The target is a T9SS sorting signal type C domain-containing protein from Flavobacterium sp. Root420, possibly a single domain of it. Its site is a patch of strands and loops, approached here by a 124-residue nanobody.

Target sequence: MKDKTIKVTSAKENIKEVTIFDISGKMIYTKTKVNSSELHLSNLQSGNQVLLAKVTLENDYVVTKKVLFQ

Starting nanobody: QVKLEESGGGSVQTGGSLRLTCAASGRTSSIYNIGWFRQAPGKEREFVSGINWIIGITGYADSVKGRFTISRDNAKNTVDLQMNSLKPEDTAIYYCAAATRPGDIEVEKYYDYWGQGTQVTVSS

A model of the two together, with the target as the first chain:
Amino acid sequence: MKDKTIKVTSAKENIKEVTIFDISGKMIYTKTKVNSSELHLSNLQSGNQVLLAKVTLENDYVVTKKVLFQ
Amino acid sequence: QVKLEESGGGSVQTGGSLRLTCAASGRTSSIYNIGWFRQAPGKEREFVSGINWIIGITGYADSVKGRFTISRDNAKNTVDLQMNSLKPEDTAIYYCAAATRPGDIEVEKYYDYWGQGTQVTVSS
Repeated sequence: MKDKTIKVTSAKENIKEVTIFDISGKMIYTKTKVNSSELHLSNLQSGNQVLLAKVTLENDYVVTKKVLFQ
Repeated sequence: QVKLEESGGGSVQTGGSLRLTCAASGRTSSIYNIGWFRQAPGKEREFVSGINWIIGITGYADSVKGRFTISRDNAKNTVDLQMNSLKPEDTAIYYCAAATRPGDIEVEKYYDYWGQGTQVTVSS
């Protein structure tokens, strides 16, 4: 989905936190204590930009995903 | 520094609507997040809604989801909180706050600059 949302889901563990970075590594958004197997981030007003989403699970496993907006 | 001014508060009946505006001035390019918090008499101040100034992600407290909508106007350096379907429980002083450092938009401790507050009263 590229129409102003980021959806993050986890099959087994609840999500602990999600942090969004720009390509330079600057932290631009964070959500702690998600306490759910999914998180929807909406109202993105980002043009031509690559973002990195760092997803930390309750078992401390970390997944990083690239998100591309054009 | 950042200066914040709230407007739009007032009294309404249950089920009514109000629109609050937060006007930011000063070093607005340093703003990371803008948030609305409220404090009812005898209660702790609580998060209501917030918006990330950089990429526009919004957040809402569960108690206001579906009733309140936060939006921004970058050209005017303003943030609006549209409050619909108001309840007596929404009665509080509403504060606009700005964070100039990274942090969770829902967590009060990350907000460095605060407005003076505007009263919202919802009568039965």

Numbering is sequential along each chain, without an antibody scheme. The target's site comprises strand residues T19, I20, I28–K31, L41, Q49 and L51, and loop residues K26, M27, T32 and L44–S46. All structures and outcomes below are computed, and none has been checked by experiment.

## Round 1

I54M/G56A/I57V alters CDR2 and D112A alters CDR3; the starting nanobody has no reliable placement, so earlier contacts are unknown. The variant ranks far higher and becomes the working design. M54 meets target I28, A56 meets Q45, and V57 nestles against Y29, L41 and L44, while A112 makes no lasting contact. Hydrophobic fit through CDR2 plausibly helps, though no change is isolated.

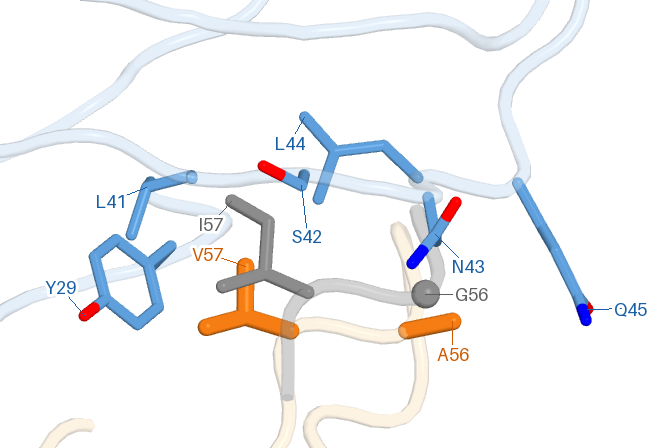
I57V and G56A near target Y29, L41, L44 and Q45, with old side chains gray, new ones orange and target residues blue. Throughout, dashed lines are the polar contacts of just the one model drawn; a bond that most other predictions lack is treated as absent in the text.

## Round 2

Y32A truncates a CDR1 tyrosine that rests on target I28 and Y29 and hydrogen-bonds to the Y29 and T30 backbone. It is inferior by the score. Alanine has neither the ring nor the hydroxyl to keep these contacts, and binder P102 gaining target I28 apparently cannot compensate.

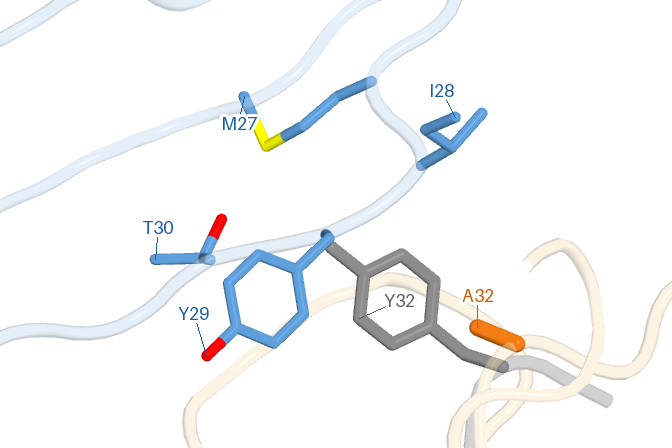
Y32A beside target M27–T30.

## Round 3

In I55L/A56K/V57Q/P102A, I55 shares a backbone hydrogen bond with target Q45, A56 touches Q45, V57 contacts Y29, L41 and L44, and P102 contacts M27. The variant is much less likely to bind, by the model, and has no dependable pose. Polar glutamine may suit valine's hydrophobic surroundings poorly, but any change could contribute.

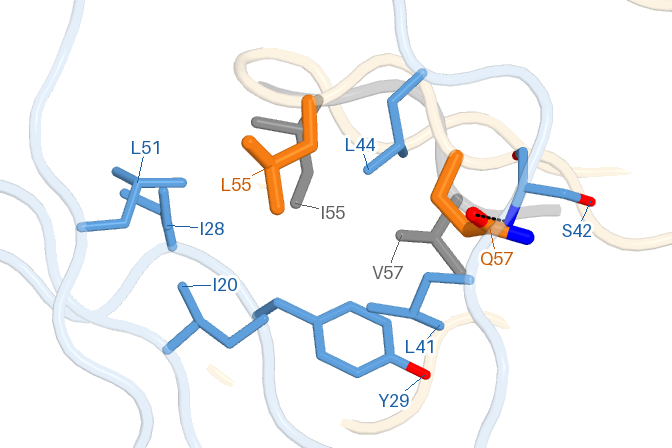
I55L and V57Q near target I28, Y29, L41, L44 and L51.

## Round 4

Y32D/A56S/D104G/E106Y replaces Y32, on target I28–T30; A56, on Q45; D104, touching K31 and hydrogen-bonded to T32; and E106, salt-bridged to K31. The design ranks far lower, with no convincing placement. Removing the tyrosine ring and both CDR3 carboxylates together probably strips too much support.

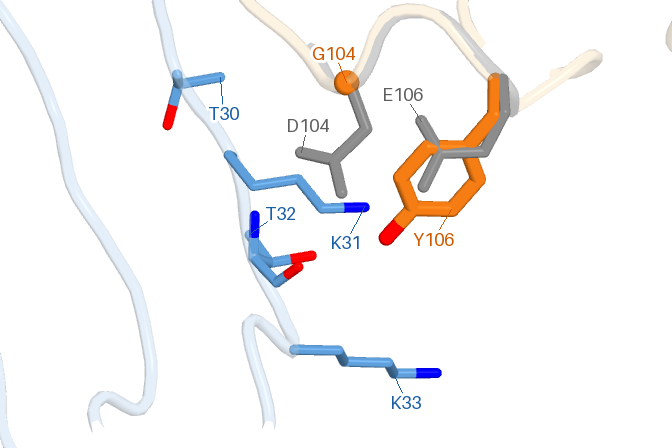
E106Y and D104G laid onto the earlier pose, near target T30–K33.

## Round 5

R101Q/P102F changes CDR3, where R101 has no persistent contact and P102 touches target M27. The pair is expected to enhance affinity and is carried forward. Q101 stays off the target, whereas F102 spreads across T19 and M27–T30, suggesting that a broad ring suits this surface. Binder I55 gains target S46 and binder I105 gains Y29, while binder Y32 largely withdraws.

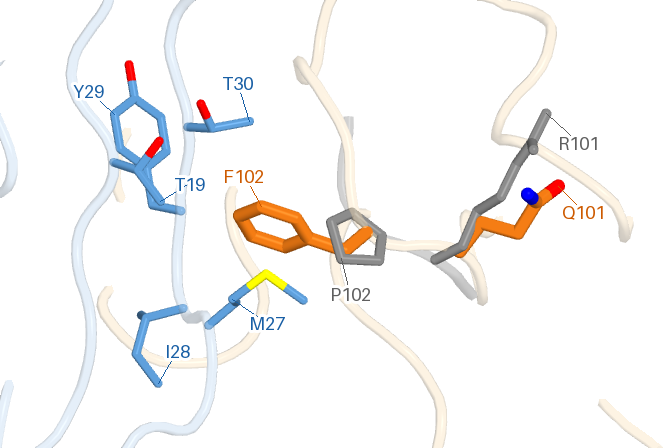
P102F and R101Q near target T19 and M27–T30.

## Round 6

Y32F/D104N alters a tyrosine now only grazing target M27 and I28, and an aspartate hydrogen-bonded to target T32, including its backbone. The result is far inferior by the score and cannot be placed reliably. Both changes nearly preserve shape, so the hydroxyl, the charge or both may matter.

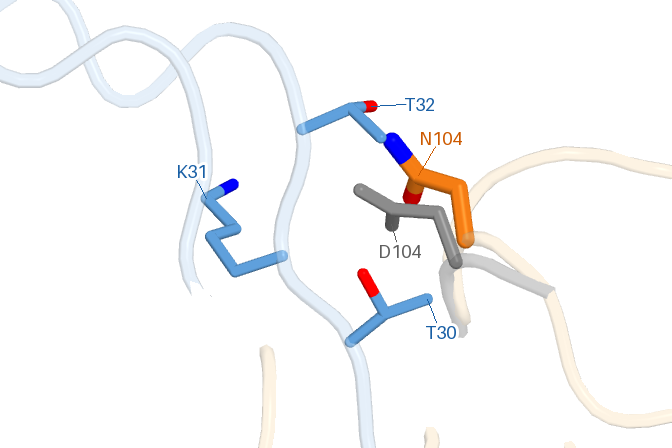
D104N laid onto the earlier pose, near target T30–T32.

## Round 7

F102I/D104E exchanges the ring covering target T19 and M27–T30 and lengthens the acid bonded to T32. A large reduction in affinity is expected. E104 keeps the hydrogen bonds, but I102 reaches only target M27–Y29, and binder N52 and I105 stop resting on Y29. Reduced coverage is a plausible cause, although glutamate's length may also hurt.

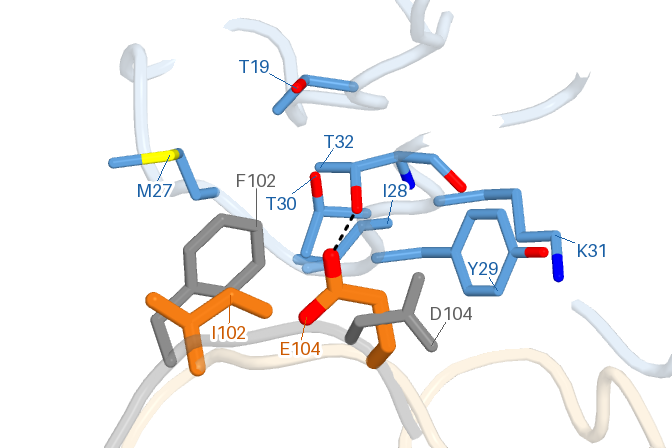
F102I and D104E near target T19 and M27–T32.

## Round 8

With Y32K/F102W, lysine replaces the tyrosine brushing target M27 and I28, and tryptophan replaces the ring on T19 and M27–T30. The model finds binding far less likely and settles on no pose. Tryptophan may be too bulky, or lysine unwelcome near target K26.

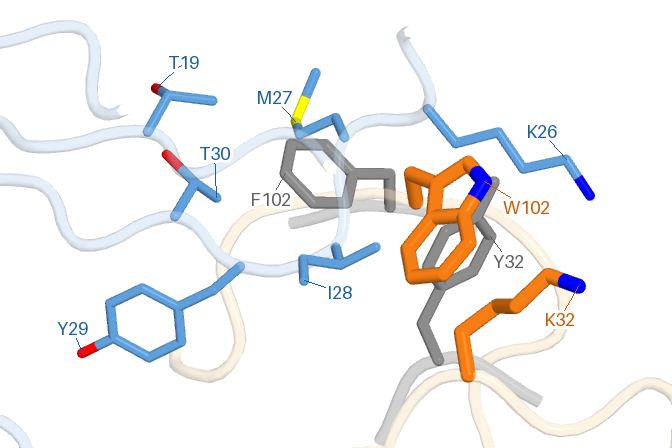
F102W and Y32K near target T19 and K26–T30.

## Round 9

V107P changes a CDR3 residue with no sustained target contact. It is superior by the score and joins the working design. Proline also stays clear, but binder M54 gains target K26 and binder D104 settles against T32, while binder E106 loses its salt bridge to K31. Proline may restrain the loop in a favorable shape.

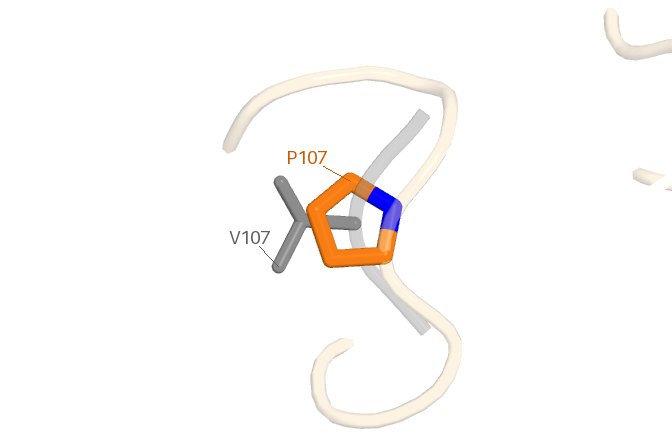
V107P, with no target residue close enough to be drawn.

## Round 10

Y32L replaces a tyrosine that now just skims target M27. The variant ranks much lower. Leucine makes no stable contact, and the salt bridge from binder E106 to target K31 returns. The contacts do not explain the drop; tyrosine may support the binder's own loops.

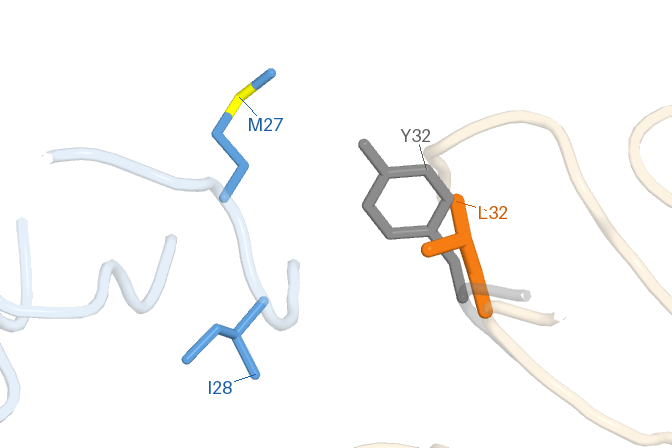
Y32L near target M27 and I28.

## Round 11

Y32L/V57I/F102T/D104N affects the slight contact with target M27, the valine against Y29, L41 and L44, the ring over T19 and M27–T30, and the bonds to T32. It is expected to reduce affinity sharply, and no trustworthy pose emerges. Y32L is already costly alone, and threonine probably cannot cover phenylalanine's footprint.

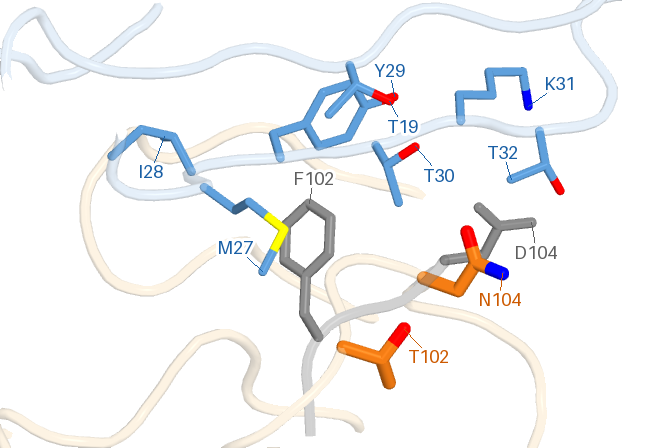
F102T and D104N laid onto the earlier pose, near target T19 and M27–T32.

## Round 12

I55V/V57I/F102H/D104Y alters I55, which contacts target I28, S46, L51 and the Q45 backbone; V57, on Y29, L41 and L44; F102, on T19 and M27–T30; and D104, on T32. By the score it is greatly inferior, and its placement is unresolved. Even modest CDR2 size changes might disturb the fit, but the CDR3 changes confound that reading.

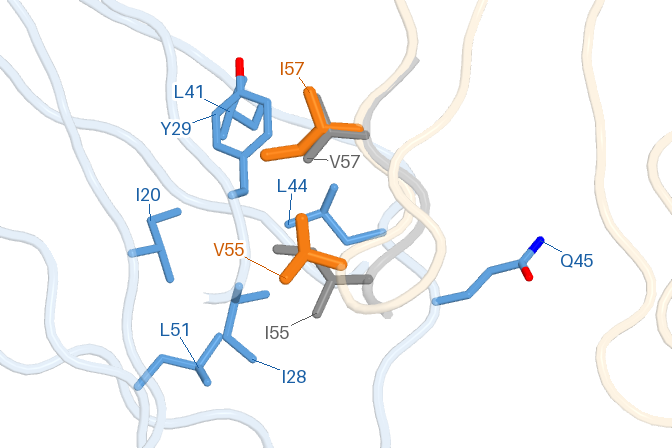
I55V and V57I laid onto the earlier pose, near target I28, Y29, L41, L44 and L51.

## Round 13

I55Y puts an aromatic ring where isoleucine lies against target I28, S46 and L51 and bonds to Q45 through its backbone. Binding becomes far less likely, by the model, with no reliable pose. This partly hydrophobic space probably cannot accommodate a long, hydroxyl-tipped ring.

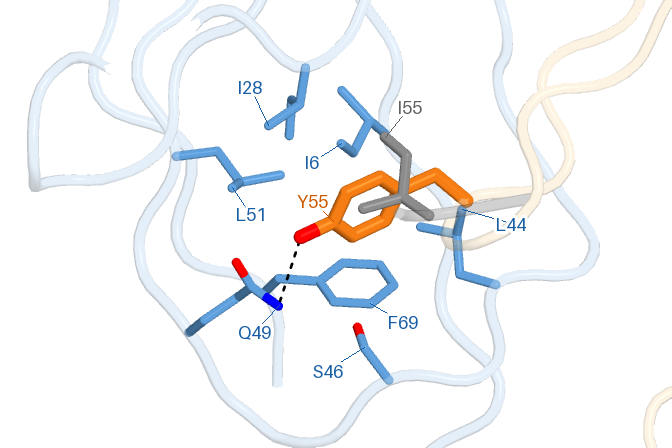
I55Y near target I28, L44, S46, Q49 and L51.

## Round 14

Y32H/F102D replaces the tyrosine grazing target M27 and the phenylalanine spanning T19 and M27–T30. The pair ranks far lower and lacks a credible placement. Aspartate would bring charge onto a largely nonpolar surface, though histidine may share responsibility.

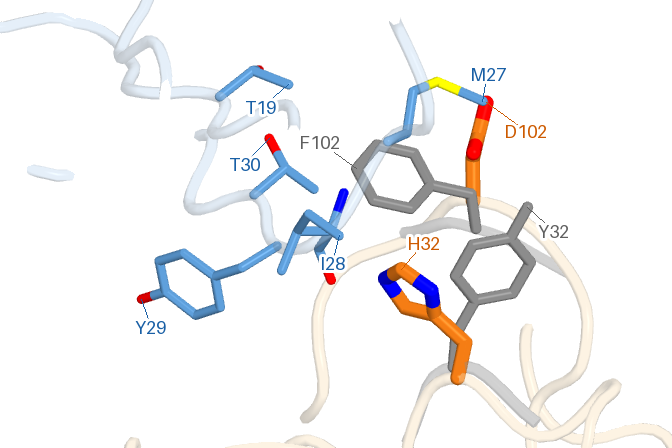
F102D and Y32H laid onto the earlier pose, near target T19 and M27–T30.

## Round 15

F102P restores the original proline in place of the ring on target T19 and M27–T30. Affinity is expected to fall steeply. Proline touches only M27, and binder M54 and I105 lose target K26 and Y29, respectively. Binder Y32 regains target I28 and bonds to the Y29 and T30 backbone, apparently a poor substitute. This isolated change supports phenylalanine's role in round 5.

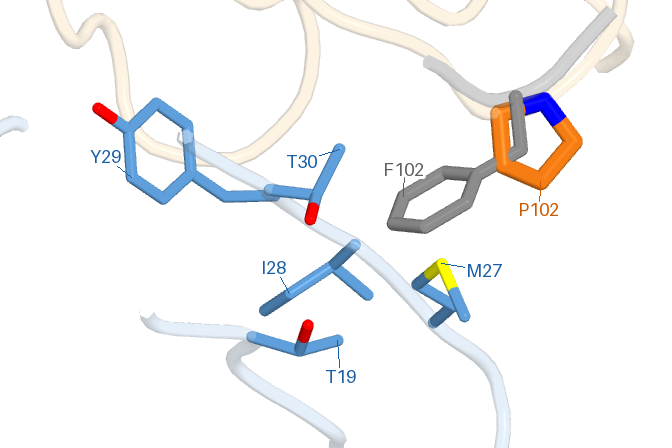
F102P near target T19 and M27–T30.

## Round 16

V57I/D104H enlarges the valine contacting target Y29, L41 and L44 and replaces the aspartate bonded to T32. The variant is far inferior by the score, with no settled pose. Crowding in CDR2 or disrupted hydrogen bonding in CDR3 could be responsible.

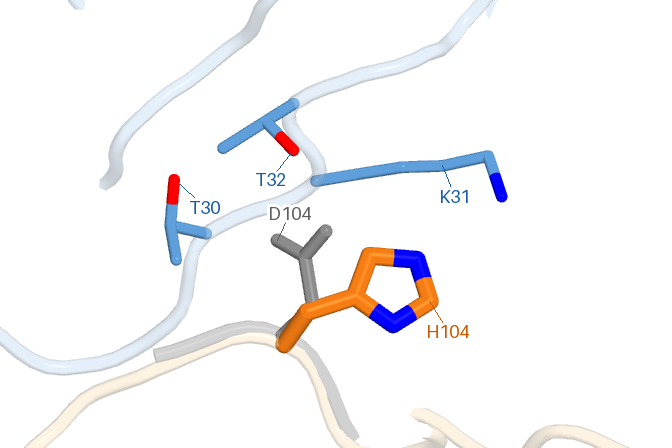
D104H laid onto the earlier pose, near target T30–T32.

## Round 17

Y32F/D104L removes the hydroxyl from the tyrosine skimming target M27 and the carboxylate bonded to T32. By the model, it is much less likely to bind, and its position is uncertain. Leucine's side chain cannot hydrogen-bond, although the effect of Y32F remains unseparated.

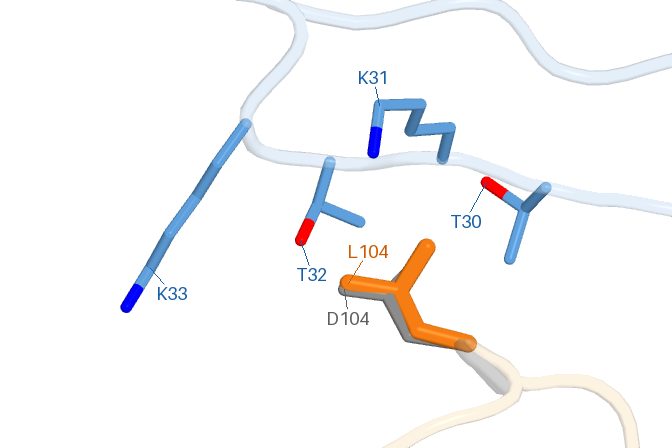
D104L laid onto the earlier pose, near target T30–K33.

## Round 18

M54I returns to isoleucine where methionine lies against target K26 and I28. It ranks lower. Isoleucine keeps I28 but loses K26, probably because its branched side chain lacks methionine's flexible reach.

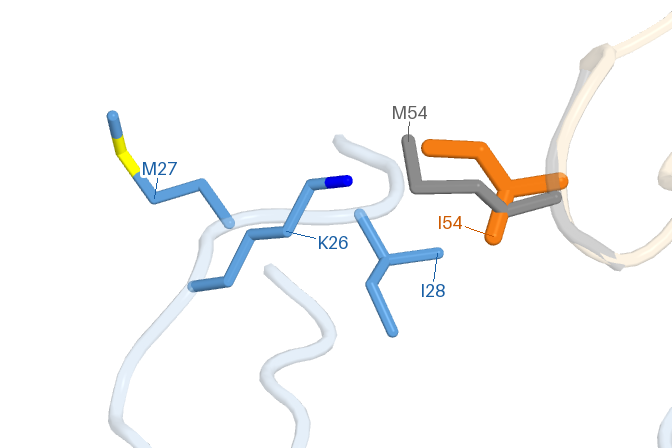
M54I near target K26–I28.

## What the predictions favor

The best design is that of round 9, carrying I54M/G56A/I57V/R101Q/P102F/V107P/D112A. It ranks far above the start and has a confidently predicted interface.

Final nanobody: QVKLEESGGGSVQTGGSLRLTCAASGRTSSIYNIGWFRQAPGKEREFVSGINWMIAVTGYADSVKGRFTISRDNAKNTVDLQMNSLKPEDTAIYYCAAATQFGDIEPEKYYAYWGQGTQVTVSS

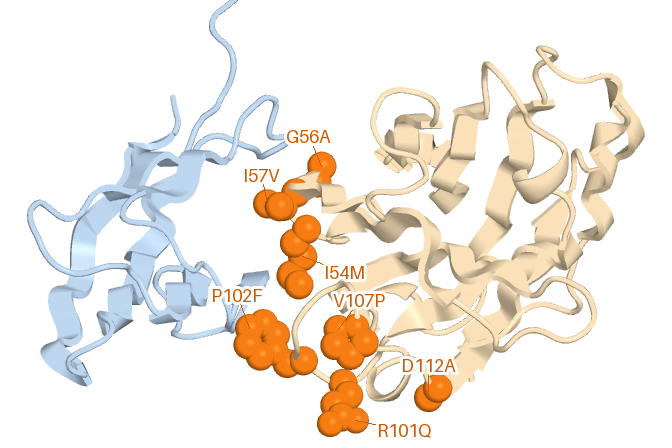
The final complex, with the target pale blue, the binder pale orange and side chains that differ from the start as orange spheres.

The predictions favor close hydrophobic coverage around target I28 and Y29, edged by hydrogen bonds. In the binder's CDR2, that means flexible M54 reaching target K26 and I28, aliphatic I55 against I28 and L51 with its backbone bonded to Q45, small A56 on Q45, and compact V57 against Y29, L41 and L44. Binder N52 bonds to the target I28 backbone and, like binder I105, rests on Y29.

In CDR3, they favor phenylalanine at 102 across target T19 and M27–T30, aspartate at 104 bonded to T32, and proline at 107, probably for loop shape. The evidence for binder A56, V57 and D104 comes only from combined changes. The model disfavors tyrosine at binder position 55, shortening M54, giving up the F102 ring, and replacing binder Y32, even though that tyrosine scarcely reaches the target.